Client: My target is a bacterial guanylate kinase. The site mixes charged side chains with exposed hydrophobic ones, so how does a nanobody cover the greasy parts without burying a charge unpaired?

The target sequence: MTRPKRGVMIIVSAPSGAGKTTLCRELLKIVPALRFSVSYTTRPPRHREKNGKDYFFVSPEEFERMERRGEFIEREEIFGNLYGTSRKNIDSMLASGDDVLLDVDTRGAKNLKQALNEGIYVFILPPSLQALEERLKRRGSEDEPSMIRRLERAVDEINDNYWYDYIIFNDRVKTSVSVLQSIYVAEKNRRIRQLDKVAEVIRSKEAGRTDGKNYR

The starting nanobody: QVQLQESGGGLVQAGGSLRLSCAASGRTDDIIFMGWFRQAPGKEREFVAAIDVETGRTNYADSVKGRFTISRDNAKNTVYLQMNSLKPEDTAVYYCAALVKIWRPFRETYWGQGTQVTVSS

Predicted complex (target, then binder):
Amino acid sequence: MTRPKRGVMIIVSAPSGAGKTTLCRELLKIVPALRFSVSYTTRPPRHREKNGKDYFFVSPEEFERMERRGEFIEREEIFGNLYGTSRKNIDSMLASGDDVLLDVDTRGAKNLKQALNEGIYVFILPPSLQALEERLKRRGSEDEPSMIRRLERAVDEINDNYWYDYIIFNDRVKTSVSVLQSIYVAEKNRRIRQLDKVAEVIRSKEAGRTDGKNYR
Amino acid sequence: QVQLQESGGGLVQAGGSLRLSCAASGRTDDIIFMGWFRQAPGKEREFVAAIDVETGRTNYADSVKGRFTISRDNAKNTVYLQMNSLKPEDTAVYYCAALVKIWRPFRETYWGQGTQVTVSS
Repeated sequence: MTRPKRGVMIIVSAPSGAGKTTLCRELLKIVPALRFSVSYTTRPPRHREKNGKDYFFVSPEEFERMERRGEFIEREEIFGNLYGTSRKNIDSMLASGDDVLLDVDTRGAKNLKQALNEGIYVFILPPSLQALEERLKRRGSEDEPSMIRRLERAVDEINDNYWYDYIIFNDRVKTSVSVLQSIYVAEKNRRIRQLDKVAEVIRSKEAGRTDGKNYR
Repeated sequence: QVQLQESGGGLVQAGGSLRLSCAASGRTDDIIFMGWFRQAPGKEREFVAAIDVETGRTNYADSVKGRFTISRDNAKNTVYLQMNSLKPEDTAVYYCAALVKIWRPFRETYWGQGTQVTVSS
């Protein structure tokens, strides 16, 4: 049996309000080979959840130990429970041949780029700053100075994240999901990922050539 | 979608008590947590308390442990925050929040409009 080829990692980041979560969810529905990374959490398992499948369930003390050892590329606190994305787990999934989708903020993405120097980094933007402004206005009872500060922060995030491989302007969800899927398919077919298959085709011709020396 | 309606805020003197309530409506079947956050002027929103709707497990921020108690009425999809021994530092807009499972592993937080709690010295 041949070992599975190392999987592809797609990292998606976005400023607040750009629709990242929706795009990632829709992509996973249409690309069954693509898996989301399994996070660690201090939350107890629910009735039907299984350790290692839904989450890695750990005690708060274990989580803190892992964090002090630098095992998480990203962590967050959600309603008083901790969630963490493990670099080792991502690497293990890729090594087993799984294609992995990561929904991380720009800090997590930078940490991951530095740690693994691998992956396809996609930045999601609203279609314009005007569209972002409109989305922020619909959400809040925020005053004008708070809105200006949020827009300025969004511009800073765009400027700070010029290093991403791809940018998607998310206006319509279905179109944006199609672009994201196209990126995934294209990256699966890069020349460097096809070298074993090319070598196999060449060996097949060479084998036929050694067998097919006919003098007529 | 989930809609959240808070009530119970107001003005109270230090050492006093208030009880906040939050009723959830809409698509409540996928709620994972309900809880409370607060935001003082010029500060970021911070976690206060949460309850796991399946297990009943509660979590509290260190600053409120022993003084605040979160509870839930399952039949009404309502959570309560009993706030005792209030301090001026507890002055903030208190937001009810619900974490909802959308599609594993994705989650979304829904927010109420907030209720003002003012603790005078």

Consultant: That is the balance to watch. Every structure and effect here is computed, with no experiment to confirm it. Numbering runs sequentially along each chain, not by an antibody scheme.

Client: What about D52T in CDR2 with R107M in CDR3?

Consultant: The pair ranks about the same as the start. Position 52 loses its salt bridge to target Arg46, while 107 trades a hydrogen bond to target Tyr55 for packing on Tyr83. Loss and gain may cancel.

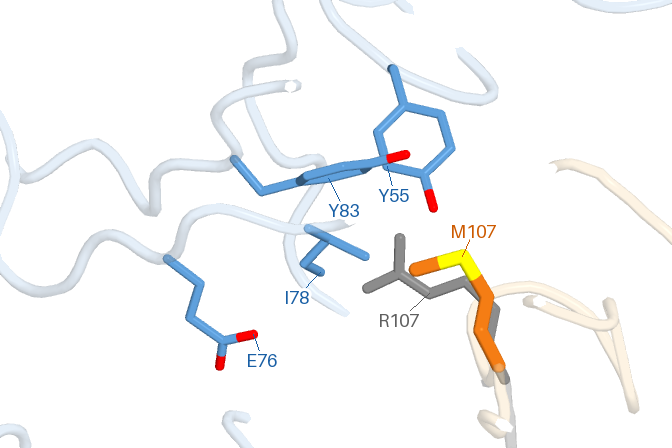
R107M near target Tyr55 and Tyr83, with the old side chain gray, the new one orange and target residues blue. Only one of the repeated predictions is pictured each time, with dashes for its possible hydrogen bonds; the discussion ignores those that don't recur across predictions.

Client: And G35K, E54M, N59R and F106Y, across all three CDRs?

Consultant: They are predicted to weaken binding greatly, leaving no reliable pose. The original Glu54 pairs with target Arg46, Asn59 hydrogen-bonds to target Asn81, and Phe106 lies against a target helix. No single replacement can be blamed.

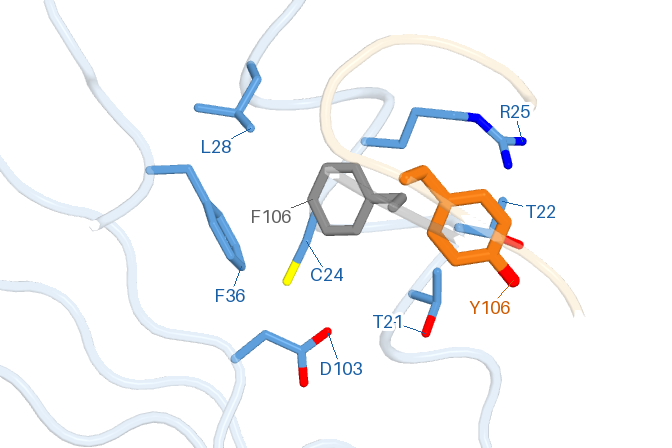
F106Y, overlaid on the earlier pose, near target Thr21, Cys24 and Phe36.

Client: What does I32L do in CDR1?

Consultant: The ranking hardly moves. Leucine keeps the backbone hydrogen bond to target Arg46, which needs no particular side chain, and its added packing there brings no evident benefit.

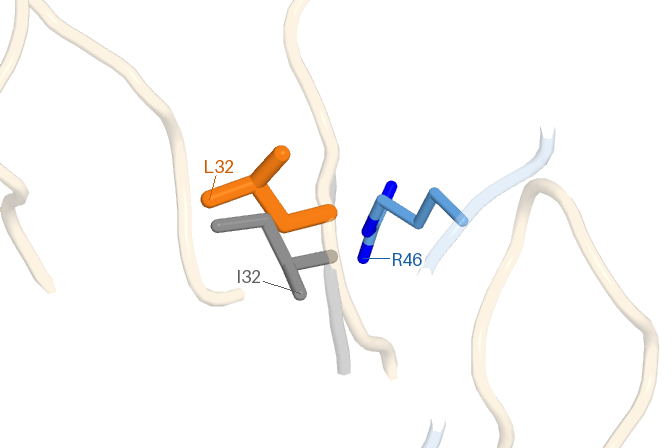
I32L beside target Arg46.

Client: How about I32Q, F33V, L99Y and R107W?

Consultant: The modelled interaction gets much weaker, and its geometry becomes uncertain. Binder Phe33 and Leu99 normally both press on target Phe79. Shrinking one and enlarging the other may spoil that fit, though the other replacements could contribute.

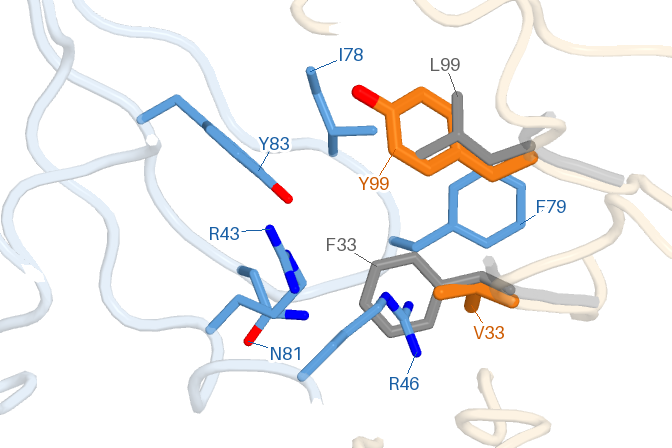
F33V and L99Y around target Arg43, Ile78 and Phe79.

Client: And E54R alone, in CDR2?

Consultant: It is expected to hurt, and no dependable pose emerges. Glutamate forms a salt bridge with target Arg46 and a hydrogen bond to the backbone of target His47. Arginine would put positive charge beside positive charge, a plausible cause.

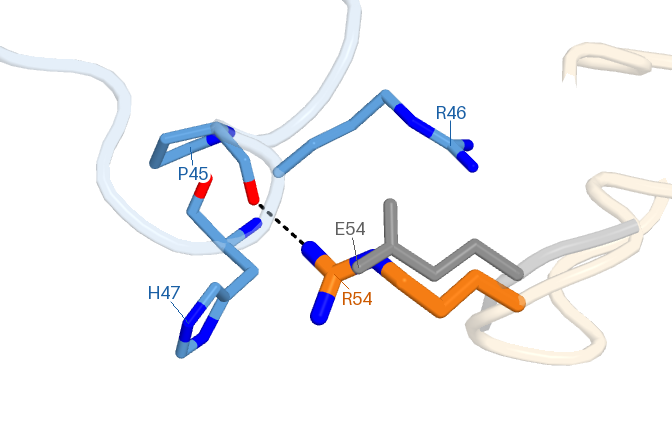
E54R near target Arg46 and His47.

Client: What about I32D with R104K in CDR3?

Consultant: This step ranks better and becomes the best design so far. Asp32 makes a salt bridge with target Arg46, and binder Thr55 now packs there too. Neither side chain at 104 has a lasting contact. The bridge is a tempting explanation, but the replacements arrive together.

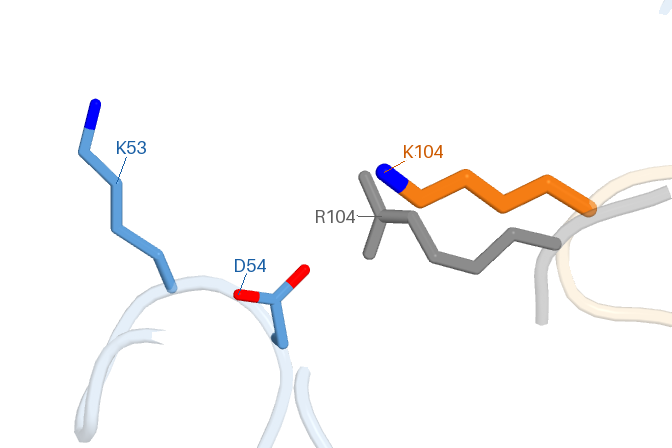
R104K near target Lys53 and Asp54.

Client: From there, W103Y in CDR3?

Consultant: Predicted binding is essentially unchanged. Tryptophan rests on target Leu28 and Lys29, tyrosine on Arg25 and Lys29. Either ring seems able to cover this helix surface, so tryptophan stays.

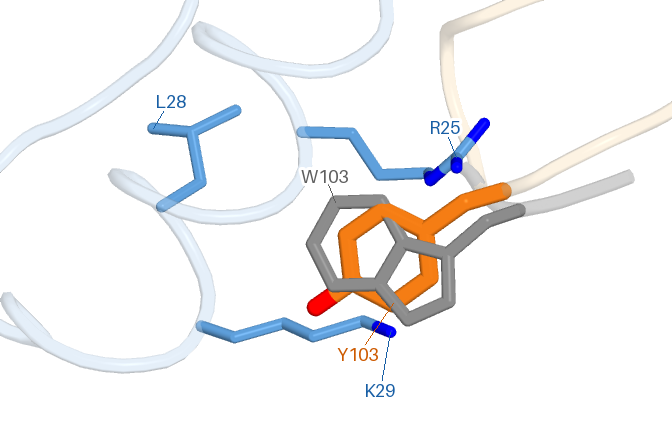
W103Y against target Arg25, Leu28 and Lys29.

Client: What of F33Y in CDR1 and L99W in CDR3?

Consultant: Together they rank worse. Both keep their packing partners, including target Phe79, and Tyr33 adds a hydrogen bond to target Asn81. The contacts don't explain the drop, although extra bulk might strain the fit.

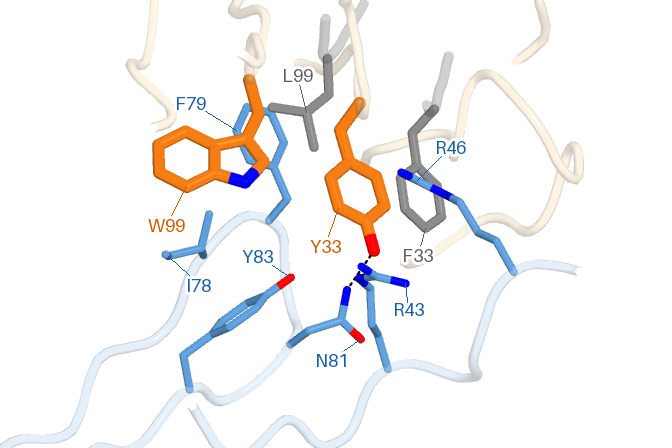
F33Y and L99W around target Ile78, Phe79 and Asn81.

Client: And P105R in CDR3?

Consultant: It is predicted to strengthen binding, and joins the best design so far. Proline's packing on target Phe36 gives way to a hydrogen bond with the backbone of target Asp54. Binder Asn59 also gains a hydrogen bond to the backbone of target Phe79, so the benefit may involve wider resettling.

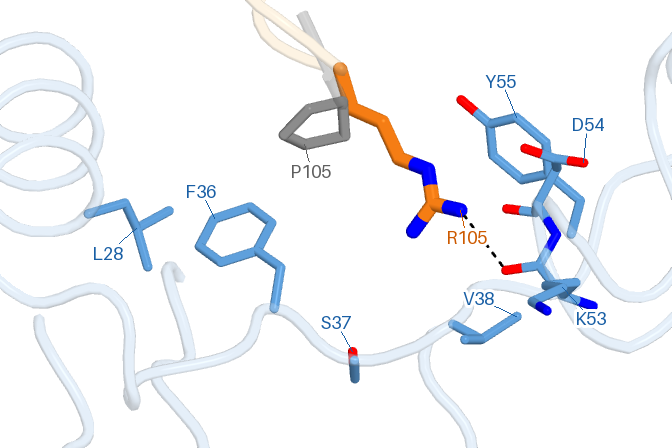
P105R near target Phe36 and Asp54.

Client: What happens with D32L?

Consultant: The modelled interaction holds level, and aspartate stays. Leucine retains the packing and backbone hydrogen bond at target Arg46 but loses the salt bridge. That bridge therefore looks dispensable here, which casts doubt on it as the source of the earlier gain.

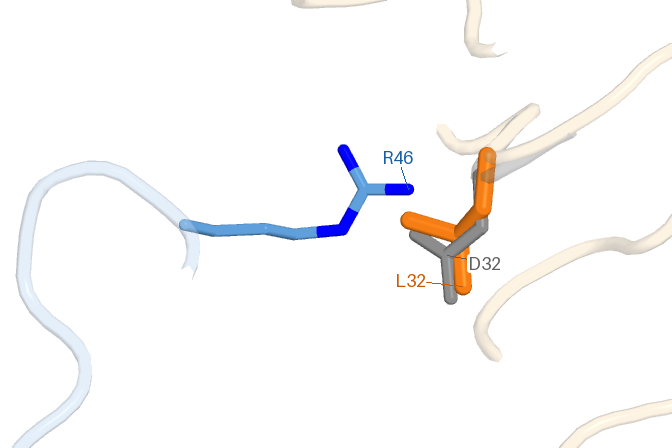
D32L beside target Arg46.

Client: How do F33E, G35I, R105H and F106Y fare?

Consultant: They rank far worse, without a trustworthy pose. Glu33 would put a charge where phenylalanine covers target Phe79, and Ile35 adds bulk nearby. Either could be costly, but the CDR3 replacements cloud the attribution.

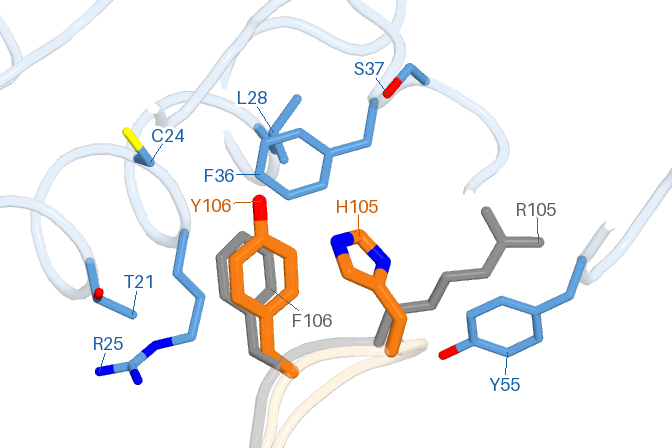
F106Y and R105H, overlaid on the earlier pose, near target Cys24, Phe36 and Tyr55.

Client: And F33M with R105W?

Consultant: That is expected neither to help nor to hurt. Met33 keeps contact with target Phe79 but leaves Arg43, while Trp105 replaces arginine's hydrogen bond with packing on target Phe36. Position 105 apparently has more than one way to engage.

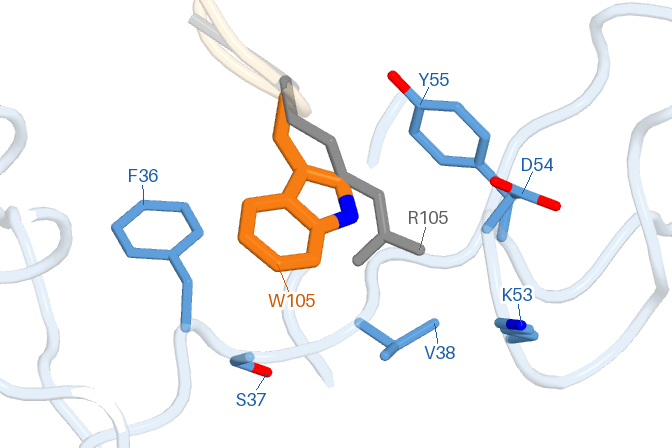
R105W near target Phe36, Asp54 and Tyr55.

Client: What about D32L, D52F, K101P and R107T?

Consultant: The modelled interaction gets stronger, and all four enter the best design so far. Phe52 gives up a salt bridge to lie along target Pro44, Pro45 and Arg46, while Leu32 packs on target Arg43 and Arg46. Pro101 only grazes the target, and Thr107 removes a positive charge from beside target Arg46. Broader packing and less repulsion are both plausible. D32L alone was neutral, and the others aren't separated.

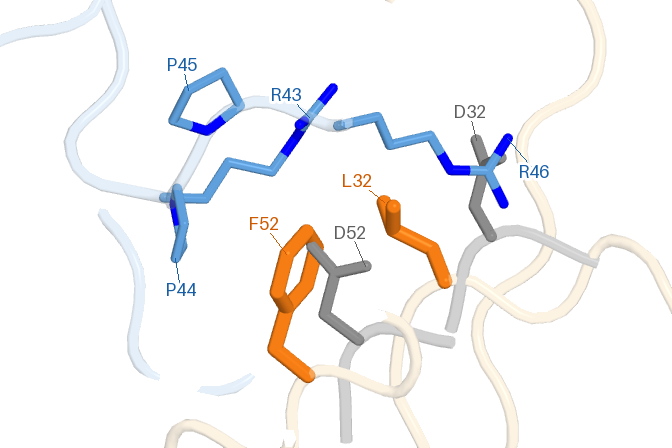
D52F and D32L along target Arg43, Pro44, Pro45 and Arg46.

Client: And A98I with F106H, both in CDR3?

Consultant: The ranking stays about where it is. Position 98 only brushes target Phe79 either way. His106 loses packing on target Cys24 and Phe36 but hydrogen-bonds to target Thr21 and Asp103, perhaps an even exchange.

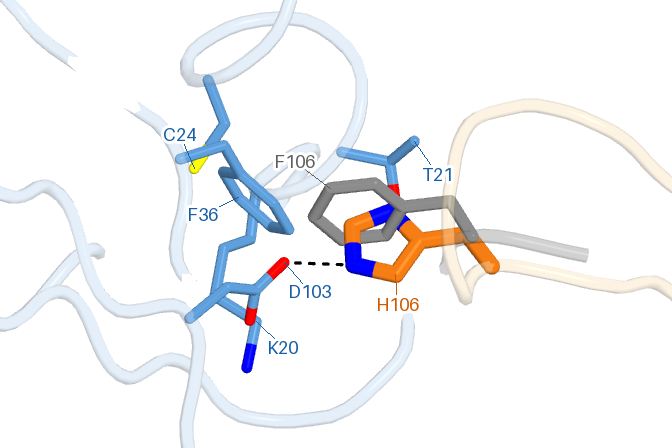
F106H near target Thr21 and Asp103.

Client: What do G35Y and F106W do?

Consultant: They are expected to hurt badly, and the binder has no clear placement. Both enlarge a residue, one beside target Phe79 and the other against target Thr21 and Cys24. Crowding at either spot could be responsible.

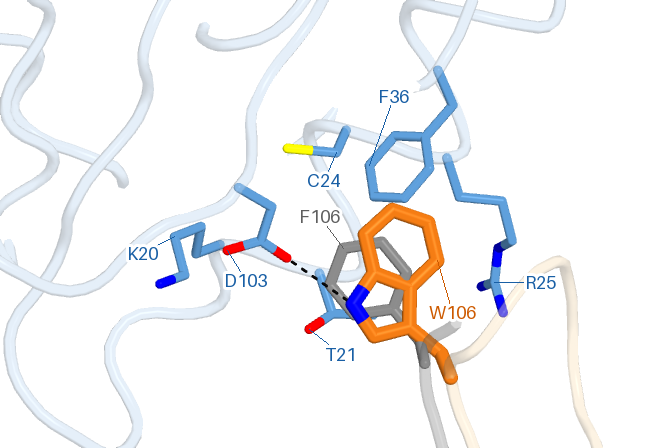
F106W near target Thr21, Cys24 and Phe36.

Client: How about R57Y and N59K in CDR2?

Consultant: Predicted binding barely shifts. Tyr57 packs on target Pro44, as arginine does. Lys59 rests on target Gly80 in place of asparagine's hydrogen bonds to the Phe79 and Gly80 backbone. This edge seems tolerant.

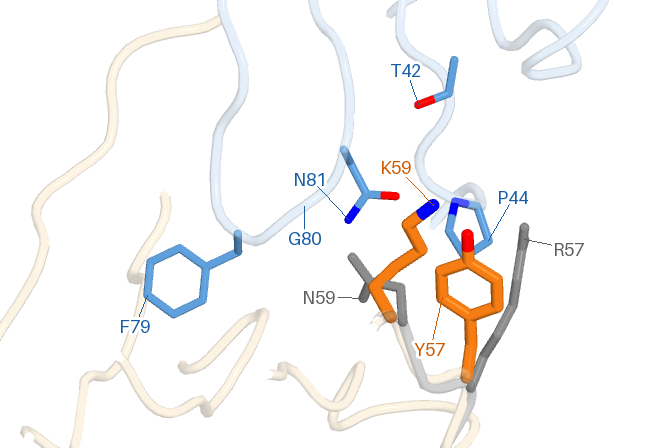
R57Y and N59K near target Pro44, Phe79 and Gly80.

Client: And G35L alone, at the end of CDR1?

Consultant: It ranks far worse. Leucine packs on target Phe79, which glycine scarcely reaches, but binder Ala97 loses that ring, and binder Phe47 and Asn59 lose contacts with target Gly80. I infer that glycine leaves room for the ring to settle. That fits the large drop in every step that replaces Gly35.

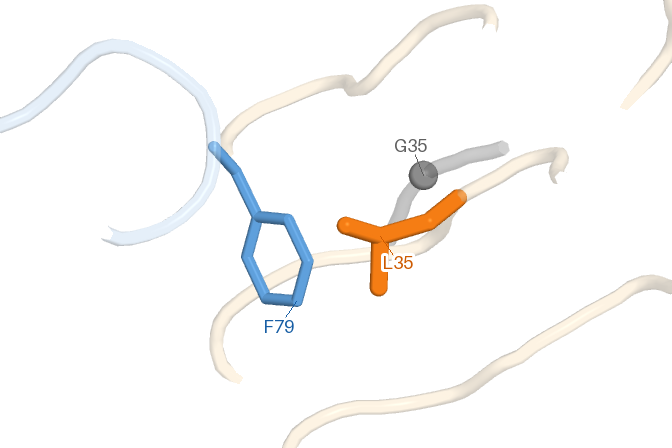
G35L beside target Phe79.

Client: Which design comes out best overall?

Consultant: The one carrying I32L, D52F, K101P, R104K, P105R and R107T relative to the start. It ranks far better than the starting nanobody, with a confidently predicted interface.

Its sequence: QVQLQESGGGLVQAGGSLRLSCAASGRTDDILFMGWFRQAPGKEREFVAAIFVETGRTNYADSVKGRFTISRDNAKNTVYLQMNSLKPEDTAVYYCAALVPIWKRFTETYWGQGTQVTVSS

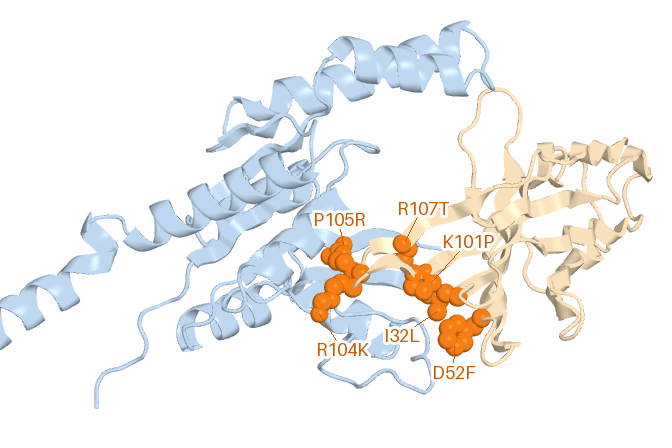
The whole final complex, with the target pale blue, the binder pale orange and side chains that differ from the start as orange spheres.

Client: So what does this target want from a binder?

Consultant: The predictions favor a hydrophobic pocket for target Phe79, lined by binder Phe33, Ala50, Ala97, Leu99, Thr109 and framework Phe37 and Phe47, with Gly35 leaving space. Along the target's Arg43 to His47 loop, they favor packing from Leu32 and Phe52, with Glu54 hydrogen-bonding to the backbone.

In CDR3, they favor rings at 103 and 106, though tyrosine at 103 and histidine at 106 also serve. Binder Arg105 suits the final pose, where it forms salt bridges with target Glu74, Glu76 and Asp103.

They argue against a side chain at 35 and positive charge near target Arg46, especially at 54. Enlarging 33 and 99 together also looks unfavorable, and tyrosine or tryptophan at 106 remains suspect but never isolated.